Mutations in a nanobody designed against nuclear transport factor 2

The target is nuclear transport factor 2 from Ustilaginomycotina.

Target sequence: MEQVAQQFTDFYYSTFDADRSQLGSLYRPHSMLTFEGSQIQGAQGIVEKLVSLPFQKVQHKVDTRDAQPTGDGQSLVVLVTGMLLVDDGQNPLKFSQSFTLVPEGGSFYVFNDIFRLNYG

Starting nanobody, numbered sequentially along the chain: DVQLVESGGGLVQAGGSLRLSCAASGFTFSTNNMYWGRQAPGKGREWVSGISMTGGRTAYASSVKGRFTISRDNAKNTLYLQMNNLKPEDTALYYCVKPKGFVLLDGIPSDEFLYWGQGTQVTVSS

The predicted pose of the binder on its target:
Amino acid sequence: MEQVAQQFTDFYYSTFDADRSQLGSLYRPHSMLTFEGSQIQGAQGIVEKLVSLPFQKVQHKVDTRDAQPTGDGQSLVVLVTGMLLVDDGQNPLKFSQSFTLVPEGGSFYVFNDIFRLNYG
Amino acid sequence: DVQLVESGGGLVQAGGSLRLSCAASGFTFSTNNMYWGRQAPGKGREWVSGISMTGGRTAYASSVKGRFTISRDNAKNTLYLQMNNLKPEDTALYYCVKPKGFVLLDGIPSDEFLYWGQGTQVTVSS
Repeated sequence: MEQVAQQFTDFYYSTFDADRSQLGSLYRPHSMLTFEGSQIQGAQGIVEKLVSLPFQKVQHKVDTRDAQPTGDGQSLVVLVTGMLLVDDGQNPLKFSQSFTLVPEGGSFYVFNDIFRLNYG
Repeated sequence: DVQLVESGGGLVQAGGSLRLSCAASGFTFSTNNMYWGRQAPGKGREWVSGISMTGGRTAYASSVKGRFTISRDNAKNTLYLQMNNLKPEDTALYYCVKPKGFVLLDGIPSDEFLYWGQGTQVTVSS
């Protein structure tokens, strides 16, 4: 369970920071992203939202990661807190992000994705 | 488009060694776990080894552990498999494998969630 969460967040943030247009395969038509209160459903809309974010460079740093089983016990909820830097900025932004990961054919997909910047 | 091009196969006597390479393109190589799979004649595809995006973690099928070493060079977008002490049962078409999304390092996902290369033949004679 913790190994799944660690491997997933390593993949997610590395891919996000390198080329977030590649994240579409993580989502399904019924997946939902809430990004700073804006709700988007479906893989295409979610990727369009992430690509449209107003920065060219980003780097995530995970500070904490927690994981618990959910649903019938085969799915995971993952809570991440951390910091991100955009466009070589000097001040990191604090964030929290929650993922619900559902197993599918030996793979996992993101069912729910909730992202918030944490204002102090 | 994802492209995976394997090379380095050939005919070798039992006990010998080969090094396979996989040239990858069409995706961000350095952010993906990568895998080697194989298919022996008349058998299904078998997971052989996986390596994390940084190379810091590796996993092996029990049948090859201690004999095969997976590695990667992210600057060259290349995956490697060093095969030592080869046995006739290692005879197979060897594939470079990229997941379509997120897959655990030691997971065995369904083929529908994987990109497979064309393969390189390894034949181990007695």

Every structure and effect on binding described here is a computed estimate, plausible but never measured.

The binder mutations F102Y+L104Q, both in CDR3, are computed to be unfavorable relative to the starting design, which stays the incumbent. Originally F102 lies against target Q7, F8, F11 and F108, with a backbone hydrogen bond to target S107, while L104 rests on target V4 and Q7. The mutant has no reliable placement. Both mutations add polar groups to a largely hydrophobic patch, which may be costly.

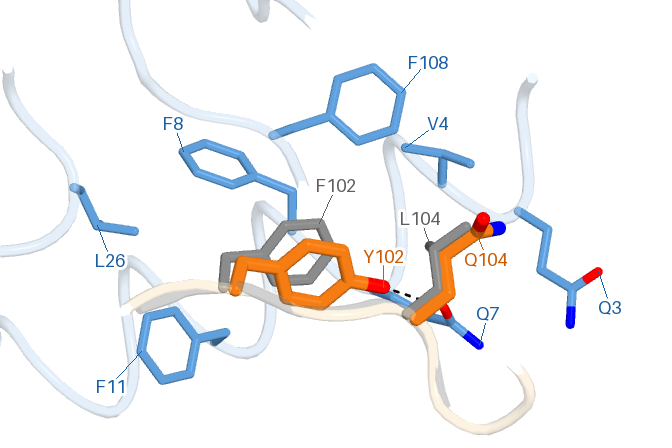
F102Y+L104Q near target V4, Q7, F8, F11 and F108, with old side chains gray, new ones orange and target residues blue. Dashes in these pictures mark polar contacts in a single prediction; the description keeps to bonds found in a majority of the models.

F102M+S110L is also computed to be unfavorable, and its binding mode is uncertain. Methionine is hydrophobic but lacks the flat ring that meets the target's phenylalanines. Leucine removes the hydroxyl from binder S110, a CDR3 residue that hydrogen bonds to the backbone of target G105. Either loss could matter.

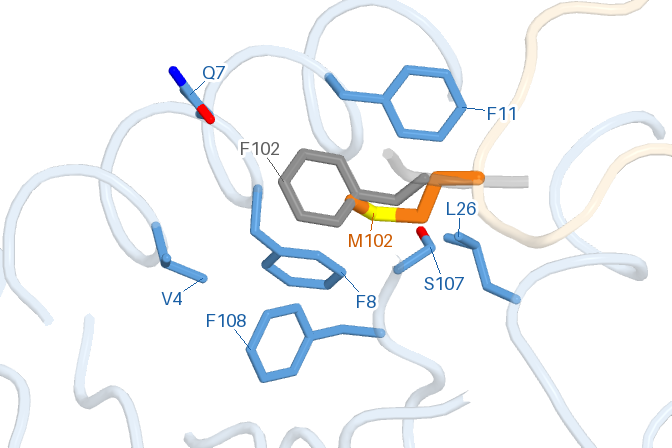
F102M near target F8, F11 and F108.

For F102Y+S110I, the computed effect is unfavorable, again without a dependable pose. Tyrosine keeps the ring but may bury a hydroxyl among the target's phenylalanines, and isoleucine cannot make a side-chain hydrogen bond to target G105.

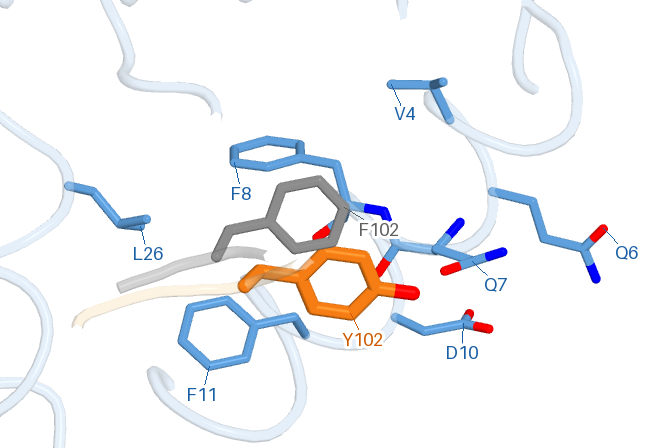
F102Y near target Q7, F8 and F11, with the variant laid onto the earlier pose.

R57S+F113S is computed to be roughly neutral and is not adopted. Binder R57 in CDR2 only grazes target Q3 and Q7, and F113 in CDR3 leans on target E104 and G105; neither serine holds a contact. Binder F102 also loses target F108, while binder K100 and S110 lose backbone hydrogen bonds to target S25 and G105, respectively. The contacts do not explain why these losses are tolerated.

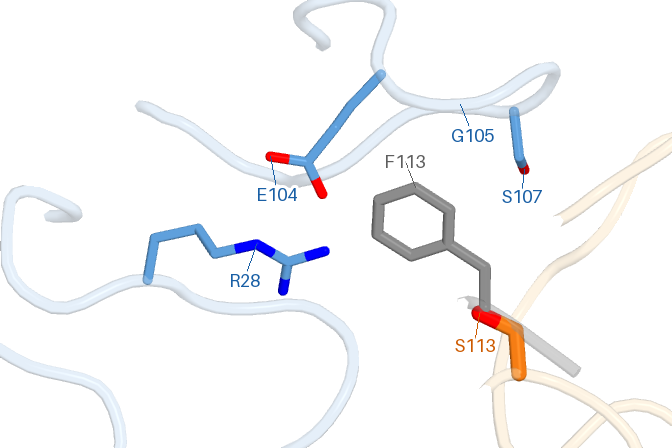
F113S near target E104 and G105.

S110E+F113Y is computed to be favorable and becomes the incumbent. Binder E110 keeps the backbone-to-backbone hydrogen bond with target G105, replacing serine's additional bond with packing. Y113 still lies against target E104 and G105 and now hydrogen bonds to E104, a carboxylate well suited to a tyrosine hydroxyl. These gains may outweigh the loss of the bond between binder F102 and target S107, though neither mutation is tested alone.

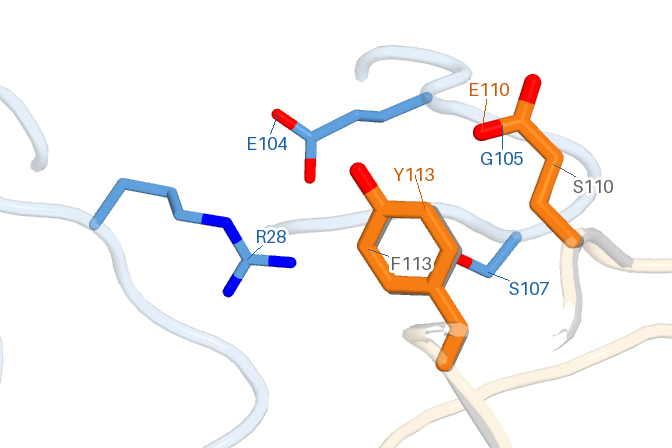
S110E+F113Y near target R28, E104 and G105.

F27A+Y113F is computed to be unfavorable. Alanine gives up the faint contact of binder F27, in CDR1, with target Q22, and F113 keeps neither tyrosine's hydrogen bond nor its packing. Binder E110 loses its bond to target G105, binder T31 shifts from target T15 to A18, and binder F102 regains its bond to target S107. Since F113 packs well in the starting design, altered CDR1 support may contribute along with the missing hydroxyl.

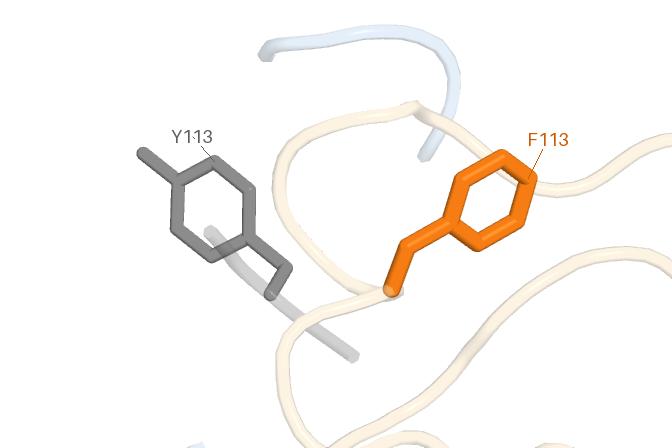
Y113F, with the old binder laid onto the new pose and no target residue close enough to draw.

With L104I+E110V, the computed change is strongly unfavorable, and no convincing complex forms. In the incumbent, L104 fits against target V4, Q7 and F108, and E110 against target G105. Both replacements branch at the beta carbon, which could disturb the fit or the CDR3 backbone.

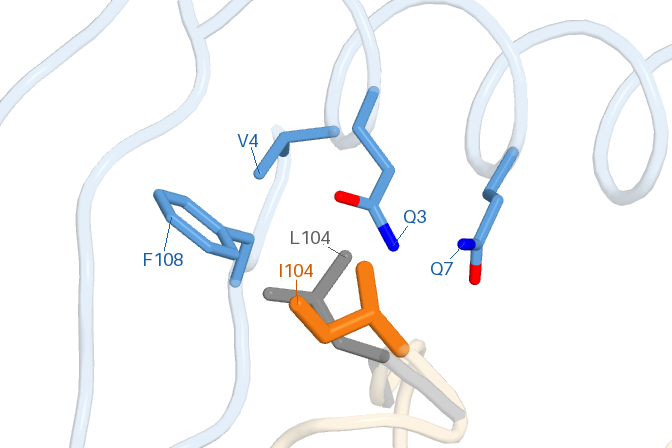
L104I near target V4, Q7 and F108.

T31N+R57S is computed to be unfavorable and leaves the pose unresolved. Binder T31 in CDR1 sits against target S14 and T15 and hydrogen bonds to T15, whereas R57 only brushes target Q7. Asparagine's longer amide may suit this helix surface less well than a compact hydroxyl, but R57S could contribute.

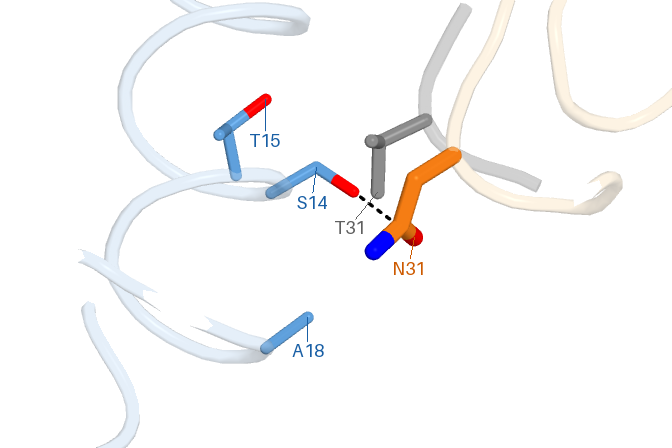
T31N near target S14, T15 and A18.

The CDR3 pair I108N+P109T is computed to be favorable and is carried into a new incumbent. Binder I108 skims target G106 and P109 packs against it; their replacements touch target G105 and G106 only lightly, with T109 also reaching target S107. Binder F102 recovers its backbone bond to S107, while binder T31 loses its bond to target T15. Direct contacts explain little, although removing proline may let the loop settle, and polar side chains may suit these marginal positions.

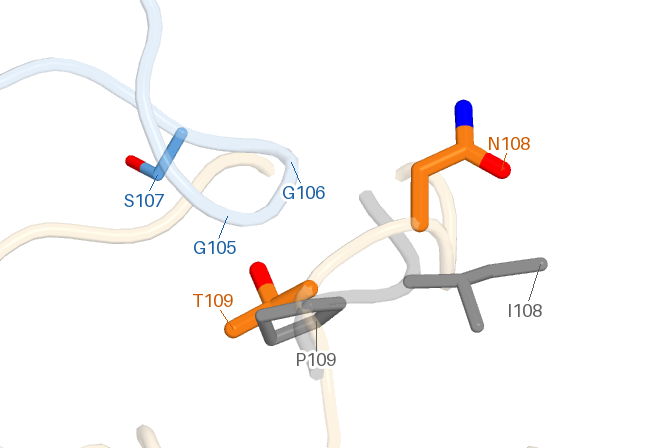
I108N+P109T near target G105, G106 and S107.

K100R+Y113N is computed to be strongly unfavorable. Binder K100 in CDR3 now has just a slight contact with target S25, and arginine makes none that persists. N113 trades tyrosine's packing on target E104 and G105 for a hydrogen bond to the G105 backbone. Binder T109 also bonds to that backbone, and binder M53 gains packing on target D10, apparently without compensating. Because serine at 113 was tolerated earlier, the lost ring may not be the whole cause.

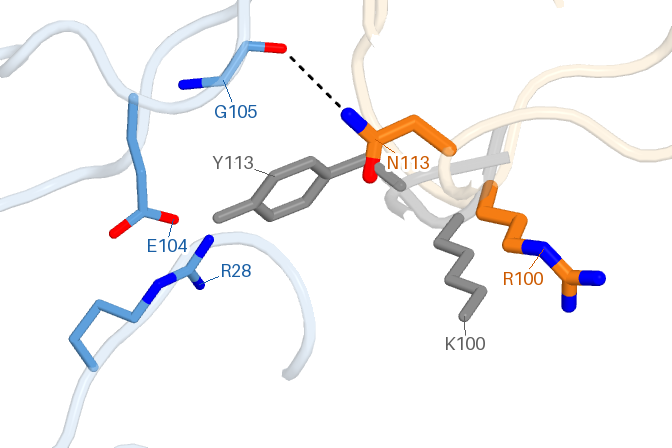
K100R+Y113N near target R28, E104 and G105.

For T31S+F102V, the computed outcome is strongly unfavorable, with no trustworthy pose. Serine removes a methyl from binder T31, which rests on target T15. Valine is probably too short to replace the F102 ring among target Q7, F8, F11 and F108.

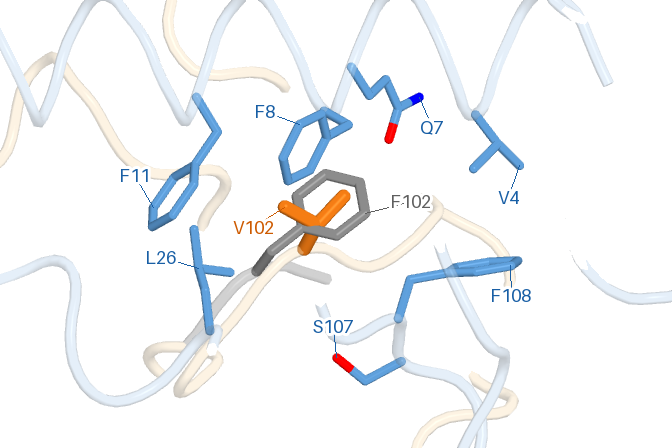
F102V near target Q7, F8, F11 and F108.

R57S+T109N is computed to be strongly unfavorable as well. In this incumbent, binder R57 hydrogen bonds to target Q6, a contact the much shorter serine loses. N109 touches target G105, G106 and S107 as lightly as threonine does. The lost bond is the visible difference, and its earlier absence could explain why R57S was once tolerated, but T109N may also affect the loop.

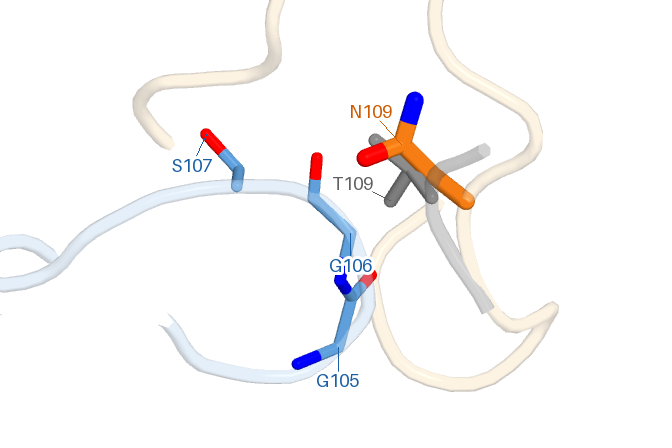
T109N near target G105, G106 and S107.

The computed effect of T31L+F102I is strongly unfavorable, and the binder cannot be placed reliably. Leucine puts a larger nonpolar group where T31 meets target T15. Isoleucine keeps position 102 hydrophobic but probably cannot reproduce the ring's fit against the target's phenylalanines.

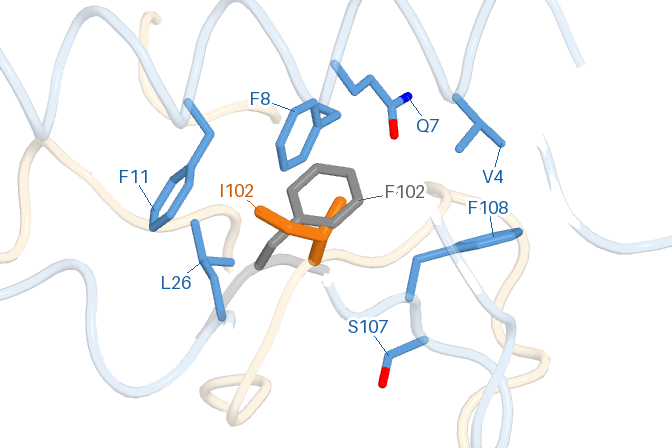
F102I near target F8, F11 and F108.

F102M+N108Y is likewise computed to be strongly unfavorable, with an uncertain pose. Methionine again replaces the ring facing target F8, F11 and F108, while tyrosine adds bulk where binder N108 just reaches target G105 and G106. The recurring losses suggest a need for phenylalanine at 102, although it is never mutated alone.

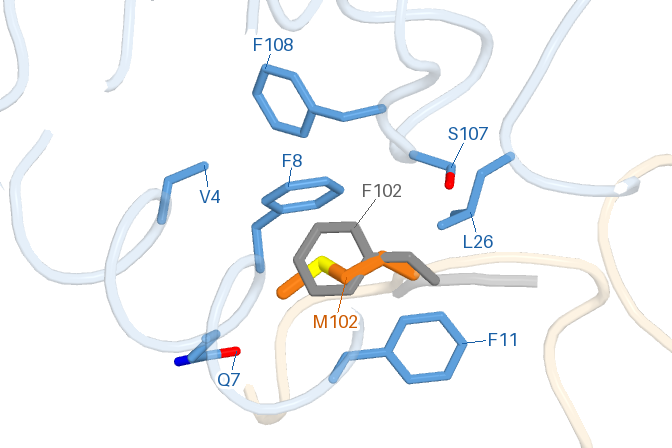
F102M near target F8, F11 and F108.

N33G+Y113G is computed to be strongly unfavorable, leaving no well-defined complex. Binder N33 in CDR1 has no lasting target contact, whereas Y113 covers target E104 and G105. Besides removing that packing, the glycines may loosen both loops.

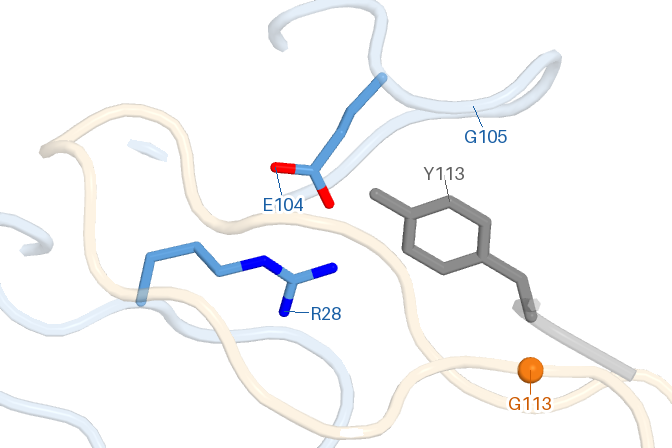
Y113G near target E104 and G105, with the variant laid onto the earlier pose.

For L104V+T109N, the computed result is strongly unfavorable, and the pose is unreliable. Valine may be too short to span target V4, Q7 and F108 as leucine does. However, T109N, at the fringe of target G105 to S107, appeared in another strongly unfavorable design and may share responsibility.

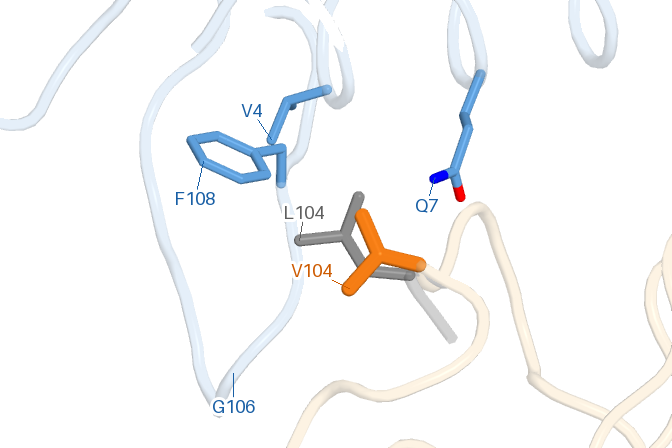
L104V near target V4, Q7 and F108.

T31S+V103G is computed to be favorable and replaces the incumbent. Where binder T31 packs on target T15, S31 lies against target S14 and hydrogen bonds to both its side chain and its backbone. G103 in CDR3 keeps valine's slight contacts with target Q7 and S107, and binder M53 moves from target F11 to D10. The new bonds or greater loop freedom could explain the gain. Serine's acceptability here also points toward F102V as the problem in T31S+F102V.

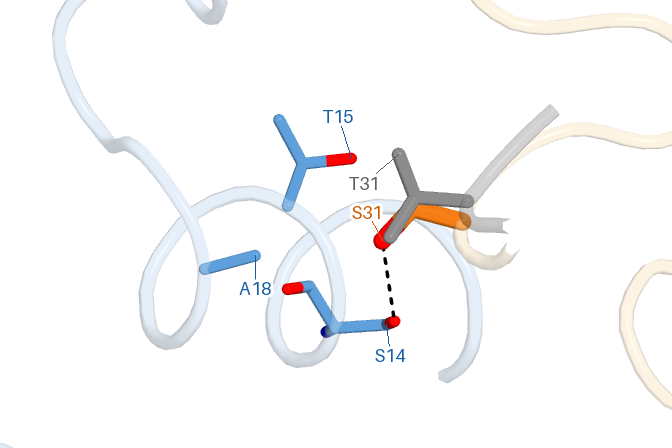
T31S near target S14, T15 and A18.

The best design combines T31S+V103G+I108N+P109T+S110E+F113Y. It is computed to be strongly favorable relative to the start, and its interface is predicted with confidence.

Final sequence: DVQLVESGGGLVQAGGSLRLSCAASGFTFSSNNMYWGRQAPGKGREWVSGISMTGGRTAYASSVKGRFTISRDNAKNTLYLQMNNLKPEDTALYYCVKPKGFGLLDGNTEDEYLYWGQGTQVTVSS

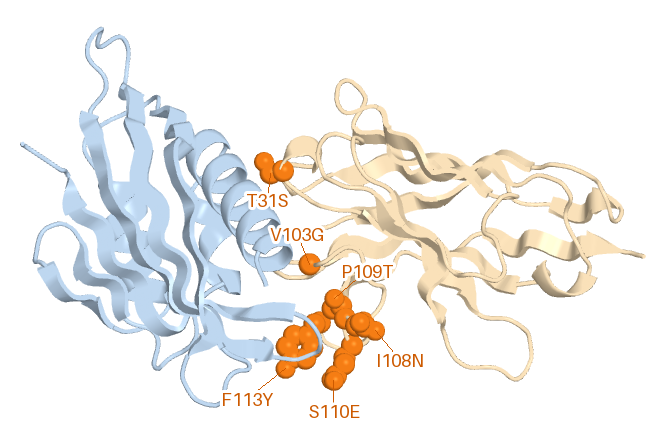
The final complex, with the target pale blue, the binder pale orange and side chains that differ from the start as orange spheres.

The predictions favor a hydrophobic center in CDR3, with binder F102 against target Q7, F8, F11 and F108, and binder L104 against target V4, Q7 and F108. Along the target's E104 to S107 turn, they favor backbone hydrogen bonds from binder F102 and E110, a tyrosine ring at 113, and polar N108 and T109 at the margin. On the helical surface, they favor a small hydroxyl at binder 31 beside target S14, supported by binder M53 packing on target D10 and S14 and by hydrogen bonds from binder T28 to target Q22 and binder K100 to target S25. They disfavor tyrosine or aliphatic residues at 102, polar or beta-branched residues at 104, larger side chains at 31 and asparagine at 109. Since all mutations come in pairs, each single-position preference remains an inference.